# Fitting a minibinder to ribonuclease P protein component 2

The surface this binder covers combines helices, strands and the loops between them, with greasy side chains lying among polar and charged ones. It belongs to ribonuclease P protein component 2 from a Candidatus Aenigmatarchaeota archaeon.

Target sequence: MKLKSMPSLRAKKRYVVFKLHTEDELSYANVRNAVYGSLEEWLGQKEMAVADVRLIQNLWNPKSHTGFIRCGHQHADAVSMGLALVHQIGDSKVAFQTVGVAGTIKSGKRKLEHARY

The starting design, a helical minibinder of 92 residues: QNLAEASQELLSEYLSSGSKSGKMAEAIEEAFEQLVDAMLRIFAKDKKARPKIKRYLRKEGLPPEYIKRAKKRYADDPEAQKFLDELLEAVQ

Computed backbone of the complex, before any changes:
């Protein structure tokens, strides 16, 4: 009962689905660190914790550089802003494209299938 | 180096190197358009975030043309026009 919350009482999750444009190969860890760094800088530590952000490792595709960021539903726009602010990871020049925001992983995968990138 | 300067260097580099770099230049343009659209949506939903976004824009410097393009995209939305004018003032 005093668990984190019952599902009906918690804020819903969203998945920010993205493509990372780059001419280099980048690892999950490289991308995660850059994304979390950008979000923490823009949101600050307290709001970053509230946003409950997770770049989902098993949905990161190292060939297409696509991925899923889970967050609280009120923070999807903040996540998208944080992605757009990243223009370099290490020595690699990059640009993030938010492909879409989905309520489920299945819906997010469908958005990736229909995206142009 | 601020956001505007970094993006201008990236665009210049990729525009000079060919068709593959044309795709990268398109992605950079799209990222700026998405940045403005996300800022606008946050402005609409969260009054407390408005001063933070304006402070960030004053520090980082967004090229004003992306805000001006957004004003054309949202021409029929008076509330969006107000918010975009606030963003434009912050980068001037």
């Amino acid at each position: 009962m005093k668990l984190k919350s019952m599902p009906s009482l918690r804020a819903k999750k969203r998945y920010v689905v993205f493509k990372l444009h780059t001419e280099d190969e980048l690892s999950y860890a490289n991308v995660r660190n850059a994304v979390y760094g950008s979000l923490e800088e823009w949101l600050g530590q307290k709001e970053m914790a509230v946003a409950d952000v997770r770049l989902i490792q098993n949905l990161w595709n190292p060939k297409s550089h696509t991925g899923f960021i889970r967050c609280g539903h009120q923070h999807a726009d903040a996540v998208s802003m944080g992605l757009a602010l990243v223009h370099q990871i290490g020595d690699s020049k990059v640009a993030f494209q938010t492909v879409g925001v989905a309520g489920t992983i299945k819906s997010g995968k469908r958005k990736l299938e229909h995206a142009r990138y | 180096q601020n956001l505007a300067e970094a993006s201008q260097e990236l665009l210049s580099e990729y525009l000079s190197s060919g068709s593959k770099s044309g795709k990268m230049a398109e992605a950079i343009e799209e990222a700026f358009e998405q940045l403005v659209d996300a800022m606008l949506r946050i402005f609409a939903k969260d009054k407390k975030a408005r001063p933070k976004i304006k402070r960030y824009l004053r520090k980082e410097g967004l090229p004003p043309e992306y805000i001006k393009r957004a004003k054309k995209r949202y021409a029929d939305d008076p509330e969006a026009q107000k918010f975009l004018d606030e963003l434009l003032e912050a980068v001037q």

The target's helices contribute Trp42, Asp77, Met81, Ala84 and Leu85. Its strands supply His21 and the stretch from Ala95 to Thr98, while His87 and Lys93 sit in loops.

Nothing here is measured in a lab: every structure and binding effect is a computational prediction. At each step, a script mutates the best binder so far, called the parent, and the variant is compared with it.

## Step 1

If Ser21→Lys/Glu30→Ile were made, binding would be expected to improve. Binder position 21, in a loop, only grazes target Glu23 with either side chain. On helix 2, Glu30 hardly reaches target Gln97, whereas Ile30 packs against it. That new packing is a plausible source of the gain, though the mutations are not tested separately. Both carry forward into the new parent.

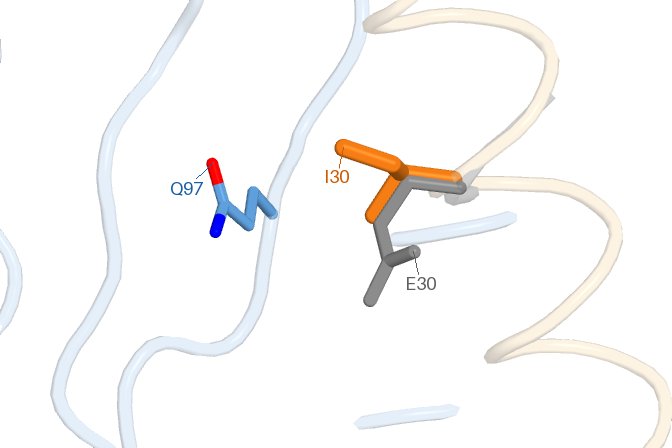
Glu30→Ile beside target Gln97, with the old side chain in gray, the new one in orange and target residues in blue. In every panel, a dashed line is a polar contact in that particular model; a bond that most other predictions lack is treated as absent in the text.

## Step 2

The Ala6→Ser/Glu13→Asp/Gln34→Phe/Leu35→Thr variant is predicted to bind far less avidly than the parent. On helix 2, Leu35 rests on target Met81, Ala84 and Leu85, a nonpolar patch that the shorter threonine scarcely reaches. Phe34 cannot keep glutamine's hydrogen bond to the backbone of target Thr98. Asp13 gives up a faint contact, and a new hydrogen bond from Ser6 to target His87 apparently cannot compensate.

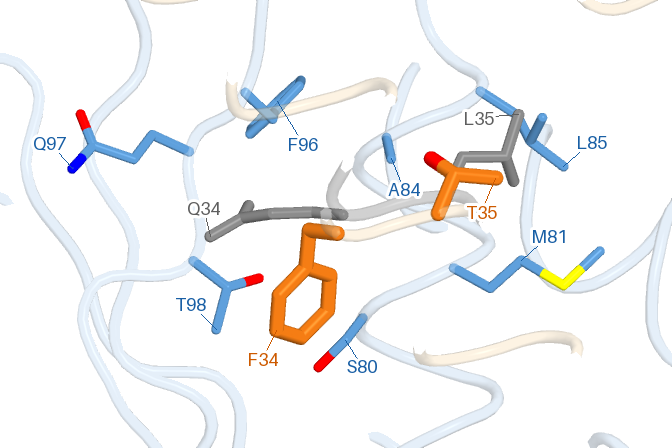
Gln34→Phe/Leu35→Thr near target Met81, Ala84, Leu85 and Thr98.

## Step 3

Judged against the parent, the Lys21→Ser/Arg41→Lys/Ile42→Val/Tyr56→Phe variant's predicted hold is looser. Lys41 still touches target Asp77 but lacks arginine's salt bridge. Val42 trades target Met81 for Ala78, and Phe56, on helix 3, keeps target Leu85 but loses Trp42. Position 21 stays marginal. Thinner coverage of the target's hydrophobic side chains may be part of the cost.

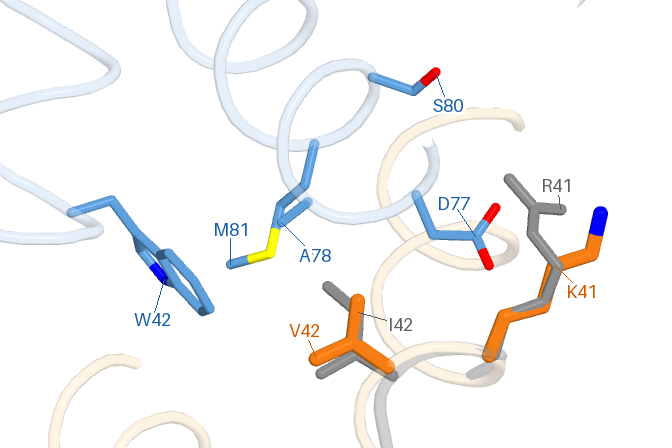
Ile42→Val/Arg41→Lys near target Trp42, Asp77, Ala78 and Met81.

## Step 4

In this binder, Ala70→Val/Phe83→Ile leaves predicted binding about the same. These positions lie on helices 4 and 5, and neither has a lasting contact with the target before or after, which fits the outcome. The parent is kept.

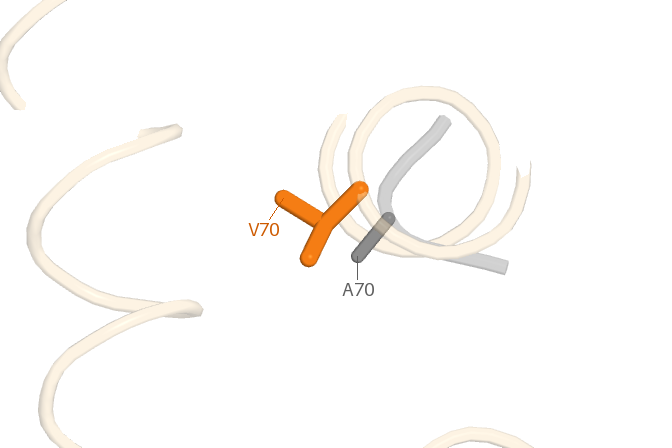
Ala70→Val, with no target residue close enough to be drawn.

## Step 5

With Gln34→Ser/Leu35→Arg/Arg41→Thr/Ile53→Glu, the modelled association deteriorates sharply. No reliable pose emerges, so we can only reason from the parent. Charges replace Leu35 and Ile53, which face the target's nonpolar patch and Trp42, and burying a charge without a partner is costly. The shorter Ser34 and Thr41 would also struggle to reach target Thr98 and Asp77.

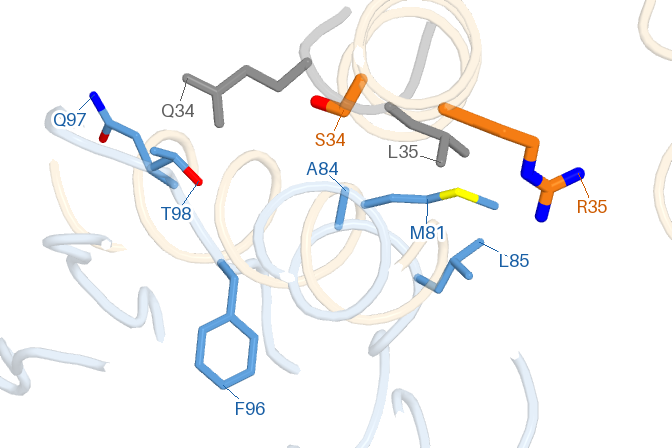
Leu35→Arg/Gln34→Ser laid onto the parent's pose, near target Met81, Ala84, Leu85 and Thr98.

## Step 6

If Ala27→Met/Ile28→Met/Ile30→Phe/Leu35→Asp were made, predicted binding would be severely compromised. Again the binder's placement is uncertain. Aspartate would bring a negative charge to the greasy patch under Leu35, making it a natural suspect. The other mutations reshape the part of helix 2 facing target His21, Ala95 and Gln97, and may contribute too.

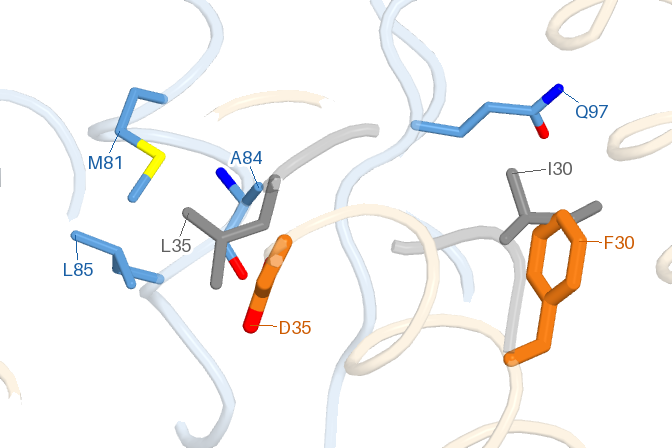
Leu35→Asp/Ile30→Phe with target Met81, Ala84, Leu85 and Gln97.

## Step 7

The Ala6→Thr/Ile28→Val/Leu35→Phe/Arg41→Asn variant is predicted to bind less avidly than the parent. Thr6 and Val28 keep much the same contacts. Phe35 touches target Met81 and Leu85 but not Ala84, and binder Met39 comes away from Met81, suggesting that the ring fits differently from leucine. Asn41 replaces the salt bridge to target Asp77 with a hydrogen bond.

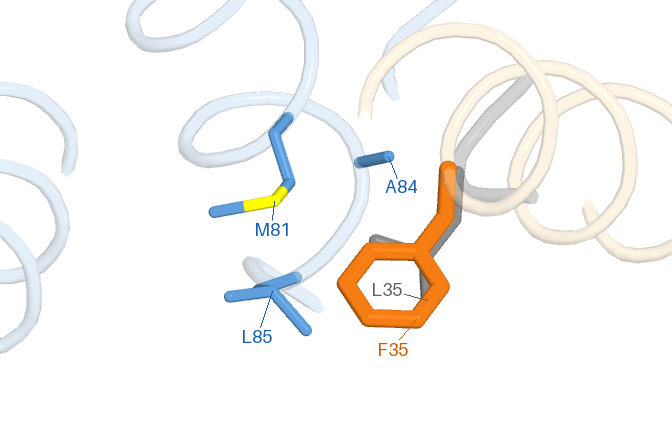
Leu35→Phe beside target Met81, Ala84 and Leu85.

## Step 8

Judged against the parent, the Ile30→Asn/Leu35→Trp/Ala38→Ile/Lys52→Trp variant's predicted hold is far looser. With no trustworthy pose, crowding is only a guess: positions 35 and 38 both face target Met81, and both grow. Trp52 also removes the lysine that hydrogen-bonds to the backbone of target Trp42, while Asn30 puts a polar group where isoleucine packs.

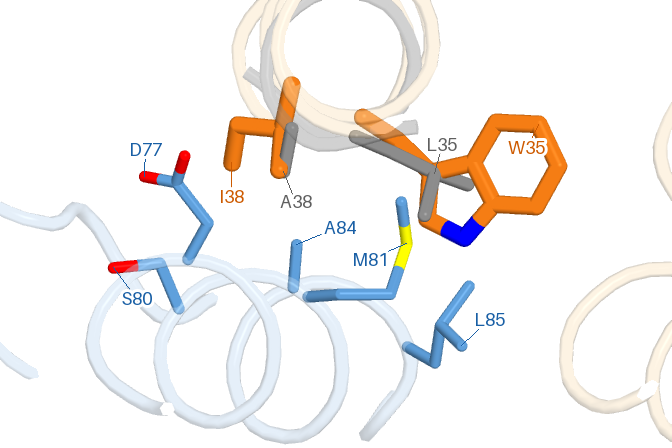
Leu35→Trp/Ala38→Ile near target Asp77, Met81, Ala84 and Leu85.

## Step 9

In this binder, Ala27→Val/Ala31→Leu/Leu35→Met/Arg41→Lys does not appreciably alter predicted binding. Met35 retains only target Met81, but Leu31 now packs against target Ala84 and Ala95, and Val27 adds target Tyr117 to its His21 contact. These gains may offset the losses, which include the salt bridge at position 41 and Ile30's packing. Flexible, nonpolar methionine seems tolerable in this company. The parent stays.

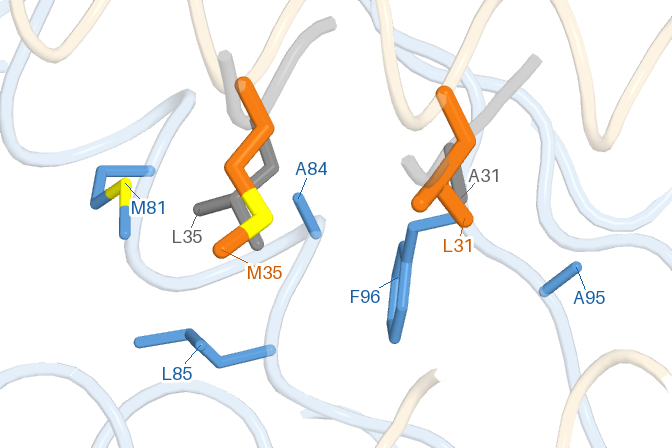
Leu35→Met/Ala31→Leu near target Met81, Ala84, Leu85 and Ala95.

## Step 10

With Glu13→Pro/Ala27→Leu/Leu35→Gln/Ile53→Asn, the modelled association falls off steeply, leaving no dependable pose. Polar amides replace side chains that pack on the target's nonpolar patch and Trp42. Proline may also disturb helix 1, and Leu27 may be too large beside target His21. Their effects cannot be separated.

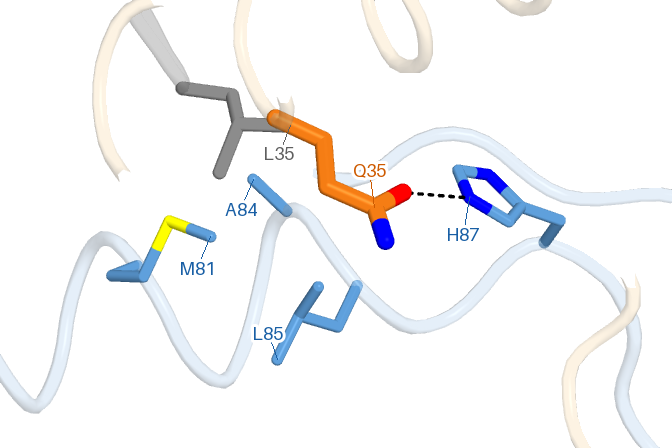
Leu35→Gln with target Met81, Ala84, Leu85 and His87.

## Step 11

If Ala27→Ser/Arg41→His were made, binding would be expected to weaken greatly. Ser27 keeps alanine's contact with target His21 and adds a hydrogen bond. His41 still touches target Asp77, but histidine is mostly uncharged and the salt bridge disappears. Since step 9 loses that bridge with no net penalty, the contacts do not fully explain so large a drop.

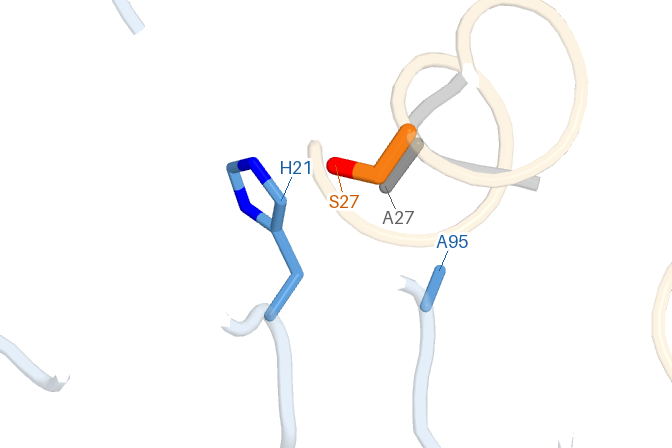
Ala27→Ser beside target His21 and Ala95.

## Step 12

The Ala27→Pro/Ile30→Trp/Ala31→Gln/Ile53→Val variant is expected to bind less avidly than the parent. Its contacts do not show why. Pro27 and Val53 keep their partners, Trp30 adds target Tyr117, and Gln31 hydrogen-bonds to the backbone of target Ala84 and Val86. Proline within helix 2 may carry a hidden cost, because it cannot donate a helical hydrogen bond.

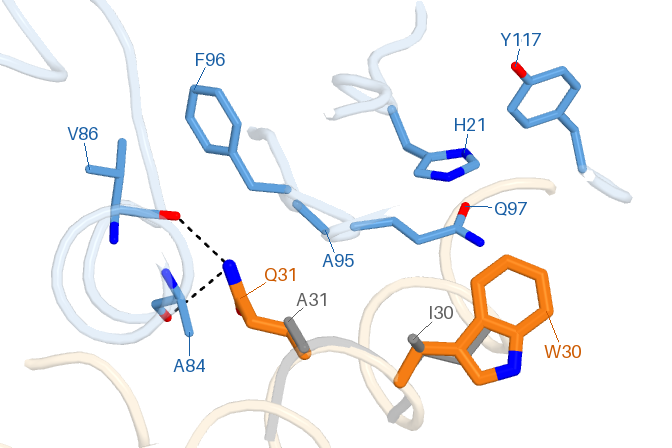
Ala31→Gln/Ile30→Trp near target Ala84, Val86, Gln97 and Tyr117.

## Step 13

Judged against the parent, the Ala27→Ser/Arg41→Tyr variant's predicted hold is much looser. It finds no convincing pose. As in step 11, a hydroxyl arrives beside target His21 while a ring replaces the positive charge facing target Asp77. Either could be responsible, since Ser27 is never tested alone.

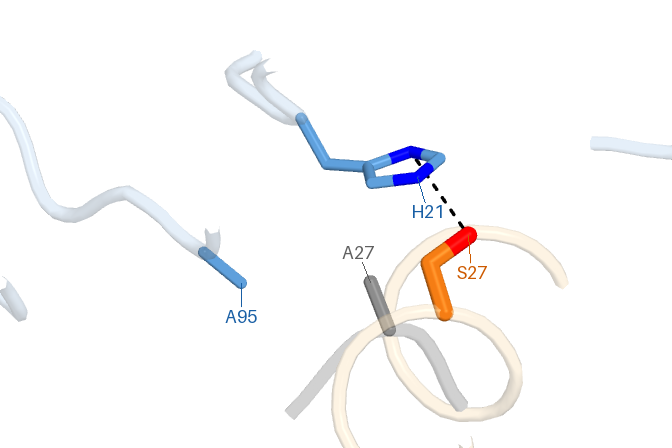
Ala27→Ser with target His21 and Ala95.

## Step 14

In this binder, Leu3→Val/Lys21→Ser/Arg41→Lys/Tyr56→Ile boosts predicted binding. Ile56 keeps tyrosine's contacts with target Trp42 and Leu85 and adds Met81, while Val3 settles against target Leu85, which leucine only brushed. Binder Ile42 gains target Trp42 and Ala78, and Lys52 gains a hydrogen bond to the backbone of target Leu43, although Leu35 loses Met81.

Ser21 has no stable contact, and Lys41 lacks the salt bridge to target Asp77. Both also appear in step 3, so the different outcome points to positions 3, 42 and 56, probably through better hydrophobic packing. All four mutations pass into the new parent.

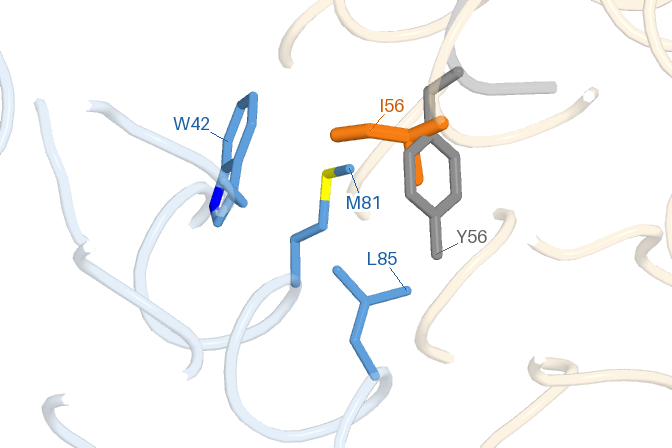
Tyr56→Ile among target Trp42, Met81 and Leu85.

## Step 15

With Glu26→Lys/Ile30→Lys/Phe43→Tyr/Ile56→Tyr, the modelled association deteriorates. Binder positions 26 and 43 stay off the target, and Lys30 still lies against target Gln97. Restoring Tyr56 forfeits the contact with target Met81, while binder Ile42 and Lys52 lose their recent contacts with target Trp42 and Leu43. This supports a preference for isoleucine at 56 without isolating it.

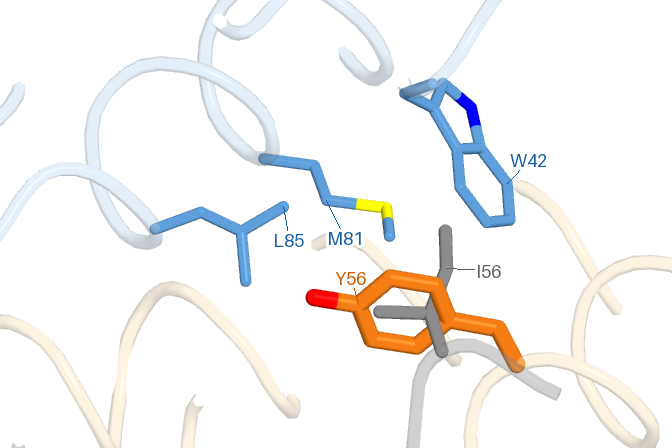
Ile56→Tyr among target Trp42, Met81 and Leu85.

## Step 16

If Gln34→His/Leu35→Phe were made, predicted binding would suffer greatly. His34 keeps the hydrogen bond to target Thr98 but loses Gln97. Phe35 touches the whole nonpolar patch, including target Met81, while binder Met24 slips off target Glu23 and Val94. These modest changes hardly account for the size of the loss, though the two rings may seat helix 2 less comfortably.

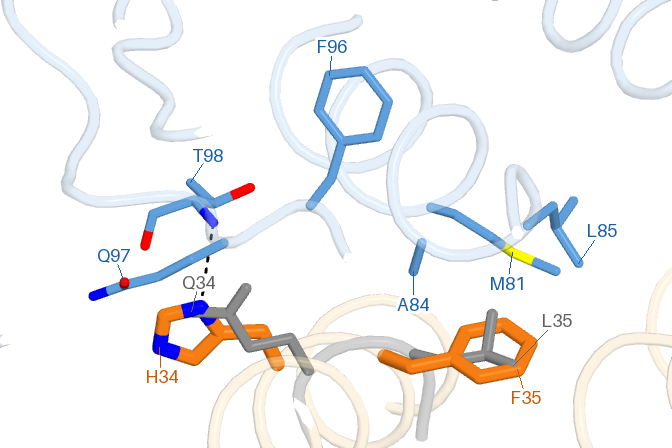
Leu35→Phe/Gln34→His near target Met81, Leu85, Gln97 and Thr98.

## Step 17

The Leu10→Ile/Lys52→His/Ile56→Val/Lys59→Leu variant is predicted to bind far less avidly than the parent. Every mutation gives something up. Ile10 leaves target Lys93, His52 loses the backbone hydrogen bonds to target Trp42 and Leu43, and Leu59 cannot form lysine's salt bridge to target Glu41. The shorter Val56 reaches only target Trp42. Much of helix 3's grip appears to go at once.

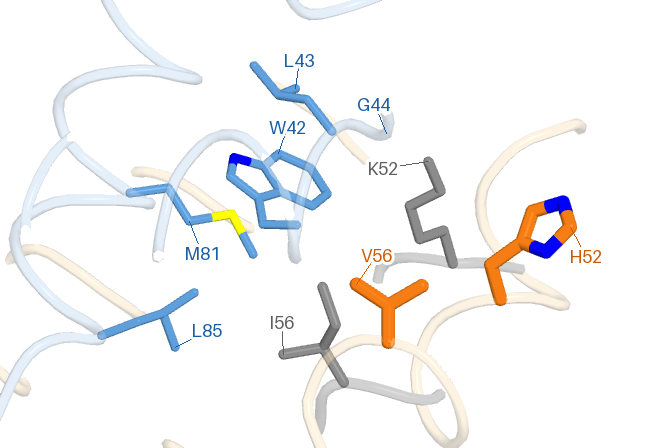
Ile56→Val/Lys52→His near target Trp42, Leu43, Met81 and Leu85.

## Step 18

Judged against the parent, the Ala6→Arg/Ala31→Gly/Gln34→Met/Lys52→Asp variant's predicted hold is far looser. Arg6 loses alanine's contact with target His87. Met34 preserves the packing on target Gln97 and Thr98 but not the hydrogen bond, and Asp52 cannot donate to the backbone of target Trp42 and Leu43. Gly31 sits in only light contact and may loosen helix 2.

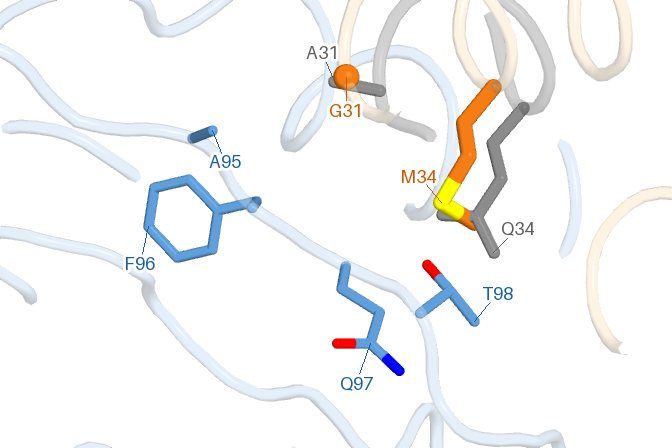
Gln34→Met/Ala31→Gly near target Ala95, Phe96, Gln97 and Thr98.

## Step 19

In this binder, Ile28→Phe/Met39→Pro/Lys45→Glu/Ile53→Val greatly reduces predicted binding. Phe28 gains packing on target His87, Val94 and Ala95, and Val53 on target Trp42. However, Glu45 turns a salt bridge with target Asp77 into a meeting of like charges, even as binder Lys41 picks up a bridge. Pro39 still touches target Met81 but may strain helix 2. Repulsion and strain plausibly outweigh the gains.

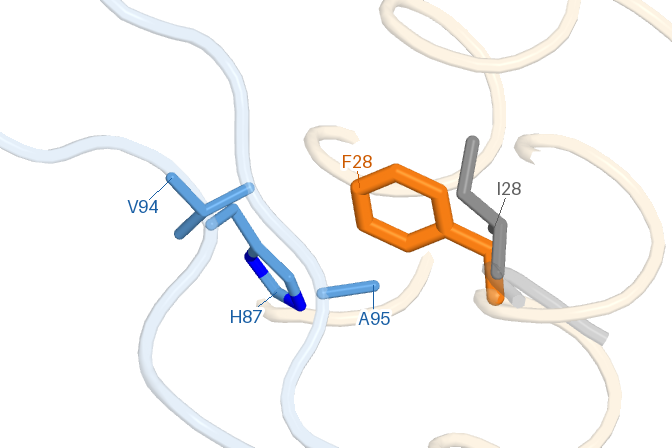
Ile28→Phe beside target His87, Val94 and Ala95.

## What the target wants from a binder

The best design is the one from step 14. It has a confidently modelled interface and is predicted to bind far better than the start, from which it differs by Leu3→Val/Glu30→Ile/Arg41→Lys/Tyr56→Ile.

Final sequence: QNVAEASQELLSEYLSSGSKSGKMAEAIEIAFEQLVDAMLKIFAKDKKARPKIKRILRKEGLPPEYIKRAKKRYADDPEAQKFLDELLEAVQ

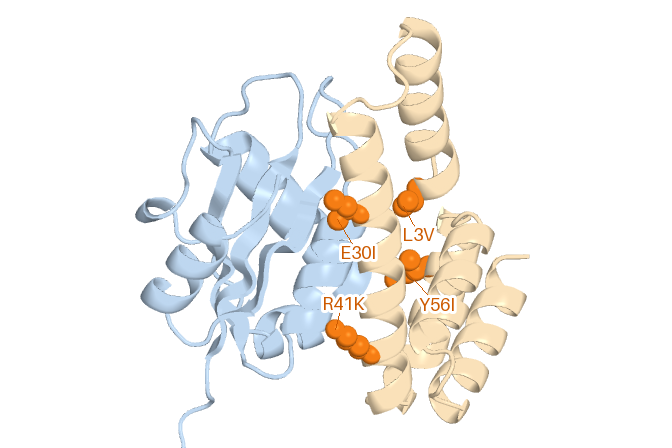
The whole final complex, with the target in pale blue, the binder in pale orange and side chains that differ from the start as orange spheres.

Because the mutations come in groups, preferences at single positions are inferences. The predictions favor aliphatic side chains over target Trp42, Met81, Ala84 and Leu85. Binder Leu35, Ile42 and Ile56 form this core, supported by Val3, Ala38 and Met39. At position 35, only the methionine variant matches its parent, and every variant with a polar, charged or aromatic replacement does worse.

Along the target's strands, the predictions favor a small nonpolar residue at binder position 27 against His21, isoleucine at 30 against Gln97, and glutamine at 34 to bond with the Thr98 backbone. Binder Met24 packs nearby, while Ala6 and Leu10 cover target His87 and Lys93.

Around the core, they favor positive side chains: lysine or arginine at 41 and lysine at 45 facing target Asp77, Lys52 bonding to the backbone of target Trp42 and Leu43, and Lys59 pairing with target Glu41. They argue against prolines within the binding helices, a negative charge beside target Asp77, and extra contacts bought by disturbing the hydrophobic core.